Designing a minibinder against a Spirochaetales FMN-binding protein

How can one small helical protein satisfy a surface that is oily, polar and charged at once? That is the problem posed by this site on the pyridoxamine 5'-phosphate oxidase-related FMN-binding protein from Spirochaetales. Aromatic and aliphatic side chains lie beside strand backbone, lysines and arginines. Covering nonpolar surface is generally rewarded, but a polar group that loses its water needs a new partner.

The target sequence: MESAEFIGKIERLISASKVGLLTTVDAEGYPHNRWMTPTMIKDRPNFIYAITAPNSRKAEQIRNHSQVEWTFQSTVLNEVISVKGRAVLVGDPELKSEVMEAIGPHLQIFWKVNEDSRNVVVIETEIEAVSCFYPMKNERFYREVK

The starting binder, 94 residues long: GEEEEEEAEEEVVRLMRELQRIVSSSSSSGSSSSATREEIRAVMRAIVRALEIIYGGDPEKVALHLAFINQIVDEEVVNEEVSLFAARAAARSQ

Here is the predicted structure of the unmutated complex.
């Protein structure tokens, strides 16, 4: 299975559910996870994008430990994709706007709450490896993205 | 219908601001008390109820909005409530 096929699977799961699980690591080496609303940008296929508050625990953890994992799954767990990646926090206004546009159509109510988008930063995760598991078929695939 | 949805949208805005205030106060102290955690849980459950009014029982839209809250408010109790909703939604899709 080629890297482009793995990227396509991530894109399809994100498009279907809009939700993924992000795992970060704290200073003591313990994992923390939470549901997120990731997106992908067509011109940047090897990256997963999300937003967060710059002072959040996940932002602090990423600043101190860039290795993260994203997990995507179908609602019936017939497809589970794990992404090993390296995350950075990006403040670039153009990227922030592009990411928020990609996420924003589904979050209209929060534009009323968050009148000042300056209080967010972008999480940019570079995909380093992808694992796909199909429990009903007992099939497992793994690929380093290079 | 439409009036009820508009009231629920206003309620989400109010509750989200309240949630941000509670979490900010807790963070400045460096830890959450059990009373603060219960207050956050109550606010989150009220948000879920309001979102369910707005989106007519579309669990994918509700889950999406809850996951967005996790992006902005980084508190373990918030994440617990989001995970509970996602698990219930997954169970119902069986």

All structures and outcomes here are computed, and none has been checked by experiment. Each step applies mutations to the working design, the best binder so far, and is judged against it.

Step 1. What does A67K+F68W+Q71N do to helix 3? Binder A67 rests on target W35, binder F68 meets target I51, L107 and F110, and binder Q71 hydrogen bonds to target T37 and T52. Prediction: The ranking is essentially unchanged, so the starting design stays. The larger W68 adds target T37, I103 and W111, K67 adds target V19, and N71 keeps both hydrogen-bond partners. However, N71 misses target I51 and binder V82 leaves target W35, so gains and losses may cancel.

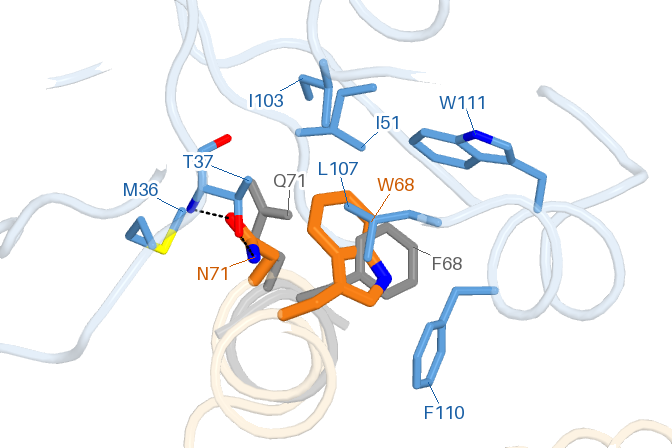
Q71N and F68W near target T37, I51, F110 and W111, with old side chains gray, new ones orange and target residues blue. Dashes in these pictures mark polar contacts in a single prediction; the discussion ignores those that don't recur across predictions.

Step 2. How does V12M+D74Q+A90S fare? In helix 1, binder V12 touches target I109. The binder's loop residue D74 forms a salt bridge with target K58 and hydrogen bonds to the backbone of target R57 and K58, while A90 in helix 4 has no lasting contact. Prediction: It ranks worse. The binder cannot be placed reliably, so its new contacts are unknown. Removing a negative charge beside basic residues is a plausible cause, though it is not isolated here.

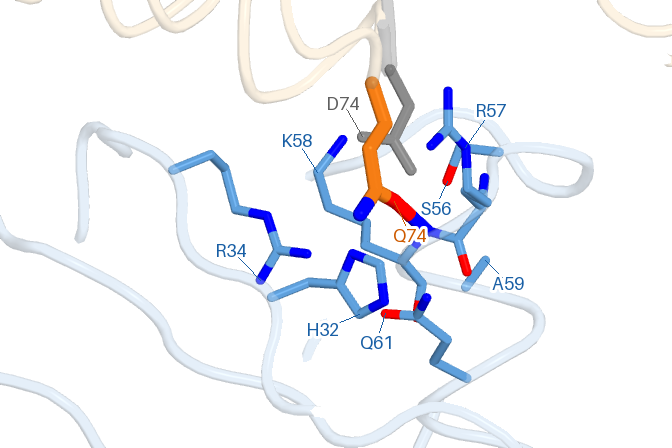
D74Q beside target R34, S56, R57 and K58.

Step 3. What follows from L64N+F68L+S93N? Binder L64 lies against target K18 and L107, binder F68 against target I51, L107 and F110, and S93 in helix 4 has no regular partner. Prediction: The modelled interface deteriorates. No dependable bound arrangement emerges. Making one hydrophobic side chain polar while shrinking another probably leaves helix 3 a poorer match for the oily patch around target L107.

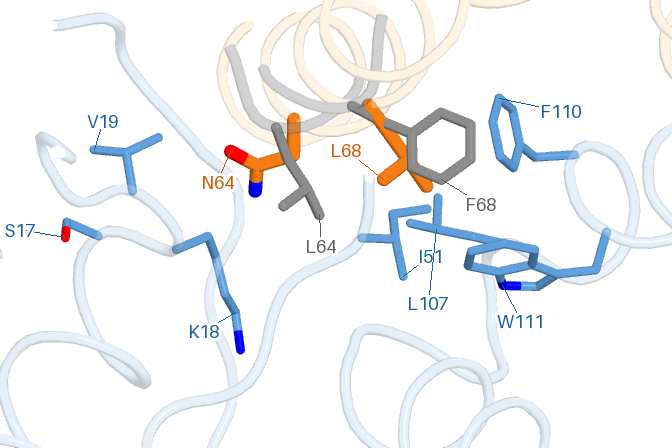
F68L and L64N with target K18, I51, L107 and F110.

Step 4. What about L64I+I72F, both in helix 3? Binder L64 contacts target K18 and L107, while I72 only grazes target A53 and V120. Prediction: The modelled interface improves, and this becomes the working design. I64 retains only target K18, but F72 settles against target I51, N114 and V120. The ring probably fills space that isoleucine cannot reach, although the two mutations are not tested separately.

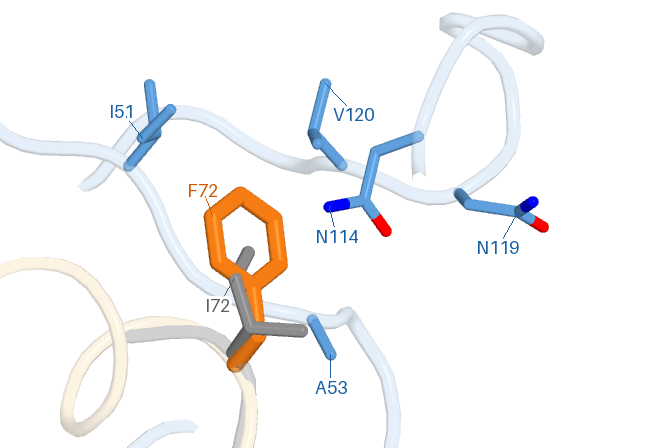
I72F among target I51, A53, N114 and V120.

Step 5. Where does N70Y+S83A rank? In helix 3, binder N70 touches target R34 and hydrogen bonds to the backbone of target W35. Binder S83, in helix 4, also hydrogen bonds to that tryptophan. Prediction: The pair is computed to be unfavorable. Y70 lies against target R34 and W35, but both bonds to the tryptophan disappear. Added ring contact seems a poor exchange for these polar interactions.

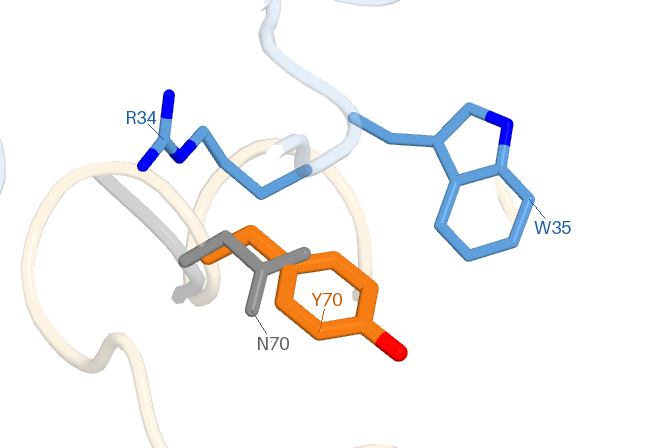
N70Y next to target R34 and W35.

Step 6. How does helix 4 respond to N79S+V82I? Binder N79 leans on target R34 and hydrogen bonds to the backbone of target W35, a residue that binder V82 also touches. Prediction: The ranking holds level, and the working design stays. I82 still meets target W35, while the short S79 merely brushes target N33 and R34. Elsewhere, binder Q71 loses target T37, but binder R17 gains a hydrogen bond to the backbone of target K112, which may partly compensate.

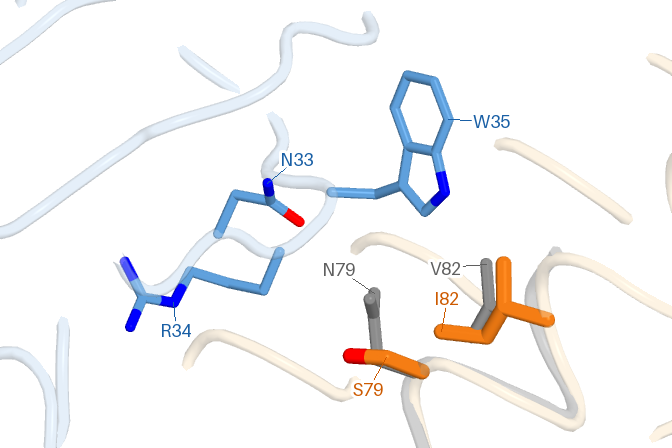
N79S and V82I with target N33, R34 and W35.

Step 7. What comes of M16L+E60K+I64V? In helix 1, binder M16 sits against target F110 and V113. In helix 3, E60 has no stable contact and I64 meets target K18. Prediction: There is little difference, and the mutations are not kept. L16 and V64 preserve the same partners, and K60 just skims target A16. These conservative hydrophobic exchanges appear to do much the same job.

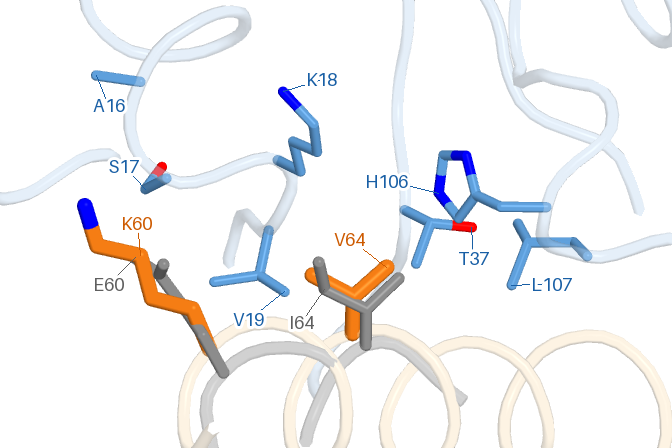
I64V and E60K near target A16, K18 and L107.

Step 8. What is the effect of V12G+I64L+F72Y? Binder V12 covers target I109 and F110, I64 touches target K18, and F72 contacts target I51, N114 and V120. Prediction: The modelled interface deteriorates sharply. G12 hardly reaches target I109, and binder H65 and I69 both lose target F110, although L64 adds target H106. Y72 shifts to target T52, A53 and F110 and hydrogen bonds to the backbone of target N119. Glycine may cost packing and helix stability, or the new hydroxyl may pull the ring out of place.

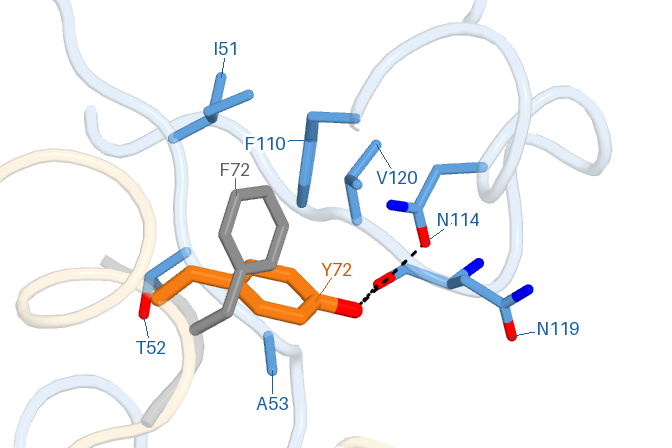
F72Y among target T52, A53, F110, N119 and V120.

Step 9. What happens with I64H+Q71V+D74L? Binder I64 meets target K18, Q71 hydrogen bonds to target T37 and lies along target M36 and I51, and D74 pairs with the charges of target R34 and K58. Prediction: This variant ranks far worse. Its position on the target is too uncertain to assign contacts. Valine and leucine side chains offer neither hydrogen bonds nor charge, so they probably suit this polar region badly.

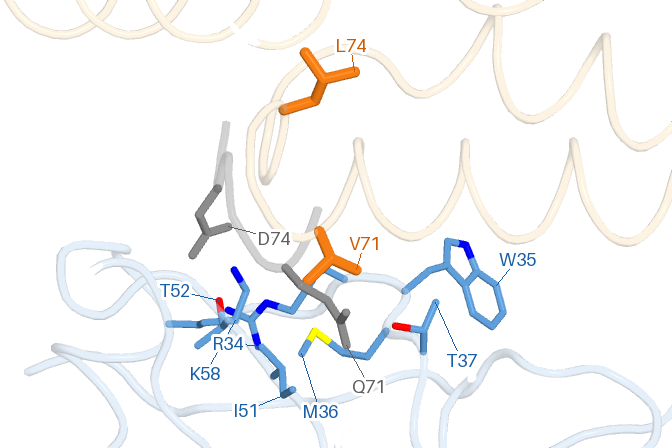
Q71V and D74L with target R34, T37, I51 and K58.

Step 10. And D74Q+N79Q? Binder D74 forms salt bridges with target R34 and K58, and binder N79 bonds to the backbone of target W35. Prediction: The change is computed to be strongly unfavorable. Again no trustworthy placement results. Both variants carrying D74Q behave this way, which suggests that a longer, neutral amide cannot replace the carboxylate, though N79Q may contribute.

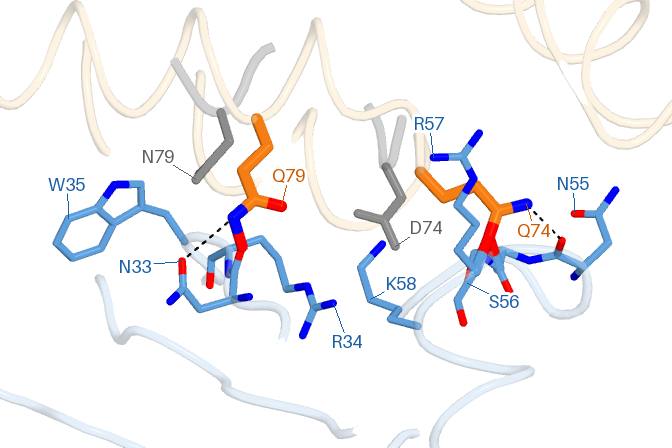
D74Q and N79Q near target R34, W35, R57 and K58.

Step 11. How does Q20K+A42S+A86L compare? Binder Q20, in helix 1, is only marginally in touch with target V113 and N114. Neither A42 in helix 2 nor A86 in helix 4 has a consistent target contact. Prediction: It ranks far better and becomes the working design. K20 hydrogen bonds to target N114, L86 lies on target W35, and S42 still has no partner. Binder I64 also gains target L107, while binder Q71 loses contacts with target T37 and binder F72 leaves target I51. Longer side chains reaching separate parts of the site probably explain the gain, but their shares are unknown.

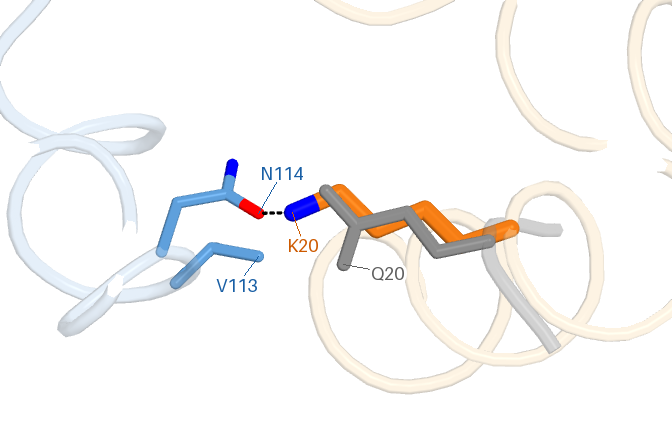
Q20K beside target V113 and N114.

Step 12. What does R17I+A67V+F68Y bring? Binder R17 in helix 1 grazes target V113, A67 touches target V19 and W35, and F68 nestles among target T37, I51, I103, L107, F110 and W111. Prediction: The result is roughly neutral, and the working design stands. I17 remains peripheral, V67 adds target M36, and Y68 keeps the ring's partners except target W111. The pocket seems to accept different aromatic side chains.

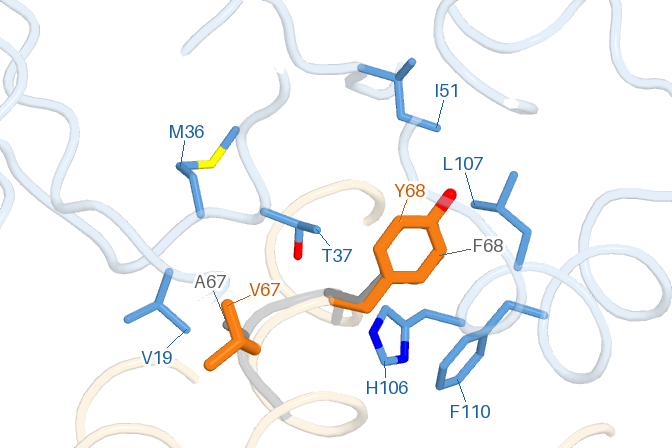
F68Y and A67V with target V19, M36, I51, L107 and F110.

Step 13. Where does E9D+Y55T+A67I lead? In helix 1, binder E9 touches target I109 and forms a salt bridge with target K112. Binder Y55 in helix 2 skims target I109, and A67 meets target V19 and W35. Prediction: The modelled interface deteriorates greatly. The shorter D9 loses the salt bridge, and T55 makes no lasting contact. I67 adds target M36 and T37, yet binder N70 loses target R34 and its bond to target W35, and binder F68 loses target W111. Isoleucine may displace its neighbors, though the lost charge pair could matter as much.

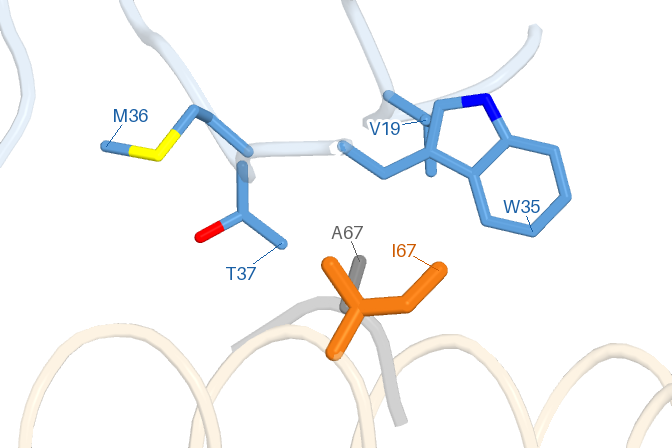
A67I against target V19, W35, M36 and T37.

Step 14. What should we expect of F68I+E76P? Binder F68 occupies its hydrophobic pocket, while E76 in helix 4 lightly touches target R57. Prediction: The pair ranks worse. I68 keeps target T37, L107 and F110 and adds target H106, but misses target I51, I103 and W111. P76 stays marginal. Isoleucine probably lacks the reach of a ring, and proline may also alter the local backbone.

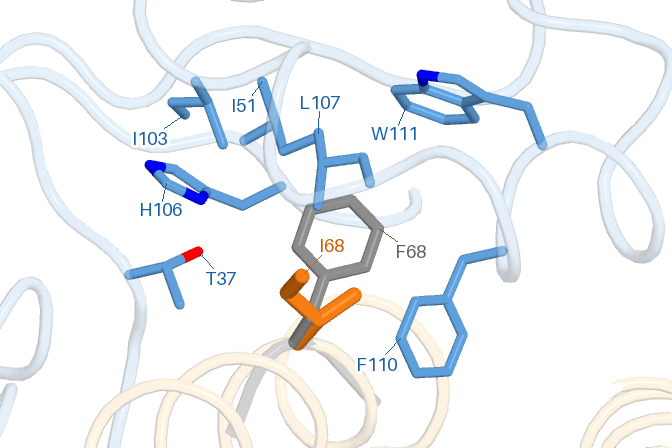
F68I among target I51, I103, L107, F110 and W111.

Step 15. How does R17E+A67S+D74N turn out? Binder R17 brushes target V113, A67 rests on target V19 and W35, and D74 now forms salt bridges with target R34, R57 and K58. Prediction: The combination is computed to be highly unfavorable. E17 has no stable contact, S67 keeps its partners and adds target M36, and N74 scarcely reaches the basic cluster. Because asparagine is close to aspartate in shape, the lost charge is the likeliest cause, even if the other mutations cannot be excluded.

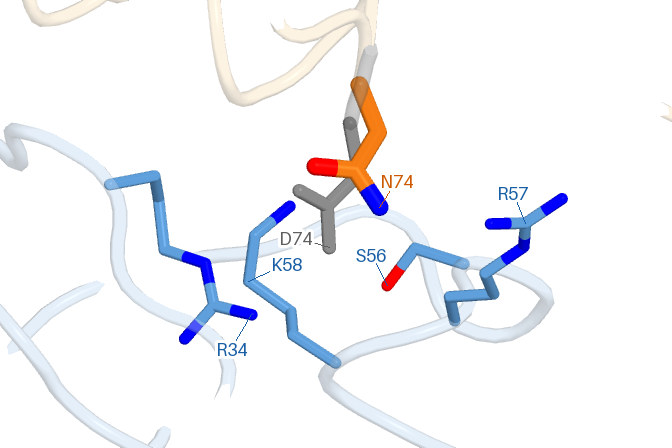
D74N beside target R34, S56, R57 and K58.

Step 16. What results from V13I+N79T? In helix 1, binder V13 touches target V113, while binder N79 contacts target R34 and hydrogen bonds to the backbone of target N33 and W35. Prediction: The design ranks worse. I13 adds target K112, and T79 keeps target R34 but loses the hydrogen bonds. That loss may contribute, but serine gives up backbone bonding in step 6 without a net penalty, so the contacts do not fully explain this result.

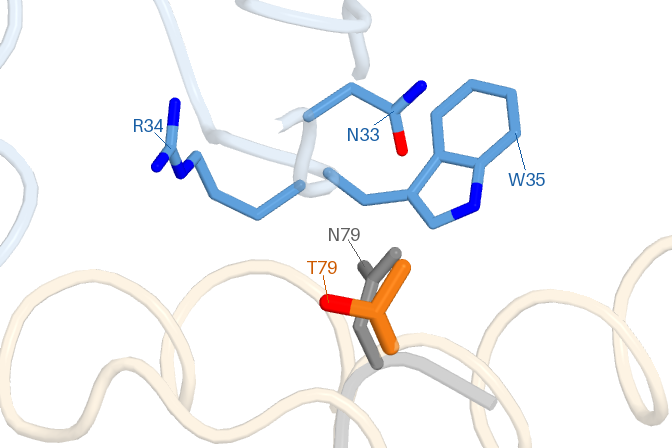
N79T with target N33, R34 and W35.

The best design overall is the working design from step 11, which carries L64I+I72F and Q20K+A42S+A86L. It ranks far better than the start, and its interface is predicted with confidence.

Its sequence: GEEEEEEAEEEVVRLMRELKRIVSSSSSSGSSSSATREEIRSVMRAIVRALEIIYGGDPEKVAIHLAFINQFVDEEVVNEEVSLFLARAAARSQ

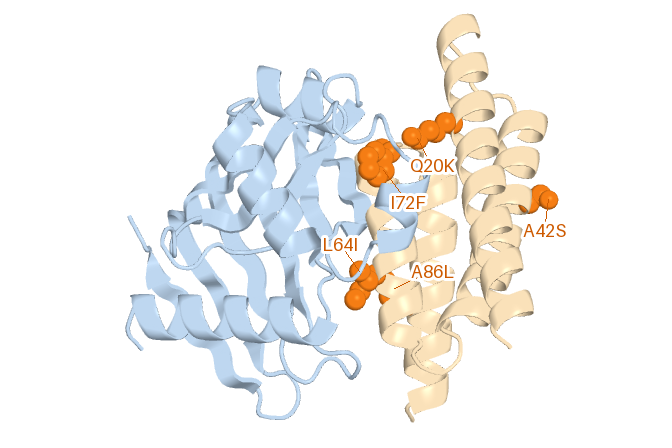
The whole final complex, with the target pale blue, the binder pale orange and side chains that differ from the start as orange spheres.

What, then, does this target want? The predictions favor a hydrophobic center on binder helix 3, with an aromatic ring at position 68 facing target I51, L107 and F110. Phenylalanine serves, tryptophan and tyrosine appear tolerated, and variants with leucine or isoleucine there rank worse. Nearby, they favor binder I64 together with F72, which ends up against target S117 and V120. Binder V12, V13 and M16 extend the nonpolar cover across target I109, F110 and V113.

Around that center, the predictions favor aspartate at binder position 74, facing target R34, R57 and K58. Every variant that replaces it ranks worse, usually by a wide margin. They also favor binder N70, Q71 and N79 for hydrogen bonds to the target backbone, and binder V82, S83 and L86 around target W35. On helix 1, the long polar side chains of E9 and K20 reach target K112 and N114, respectively.

Besides neutralizing position 74 or removing the ring at 68, the predictions argue against combinations that strip the side chain from binder position 12, shorten E9 while enlarging A67, or give up the hydrogen bonds of binder N70 and S83. Since every step combines mutations, each of these preferences remains an inference.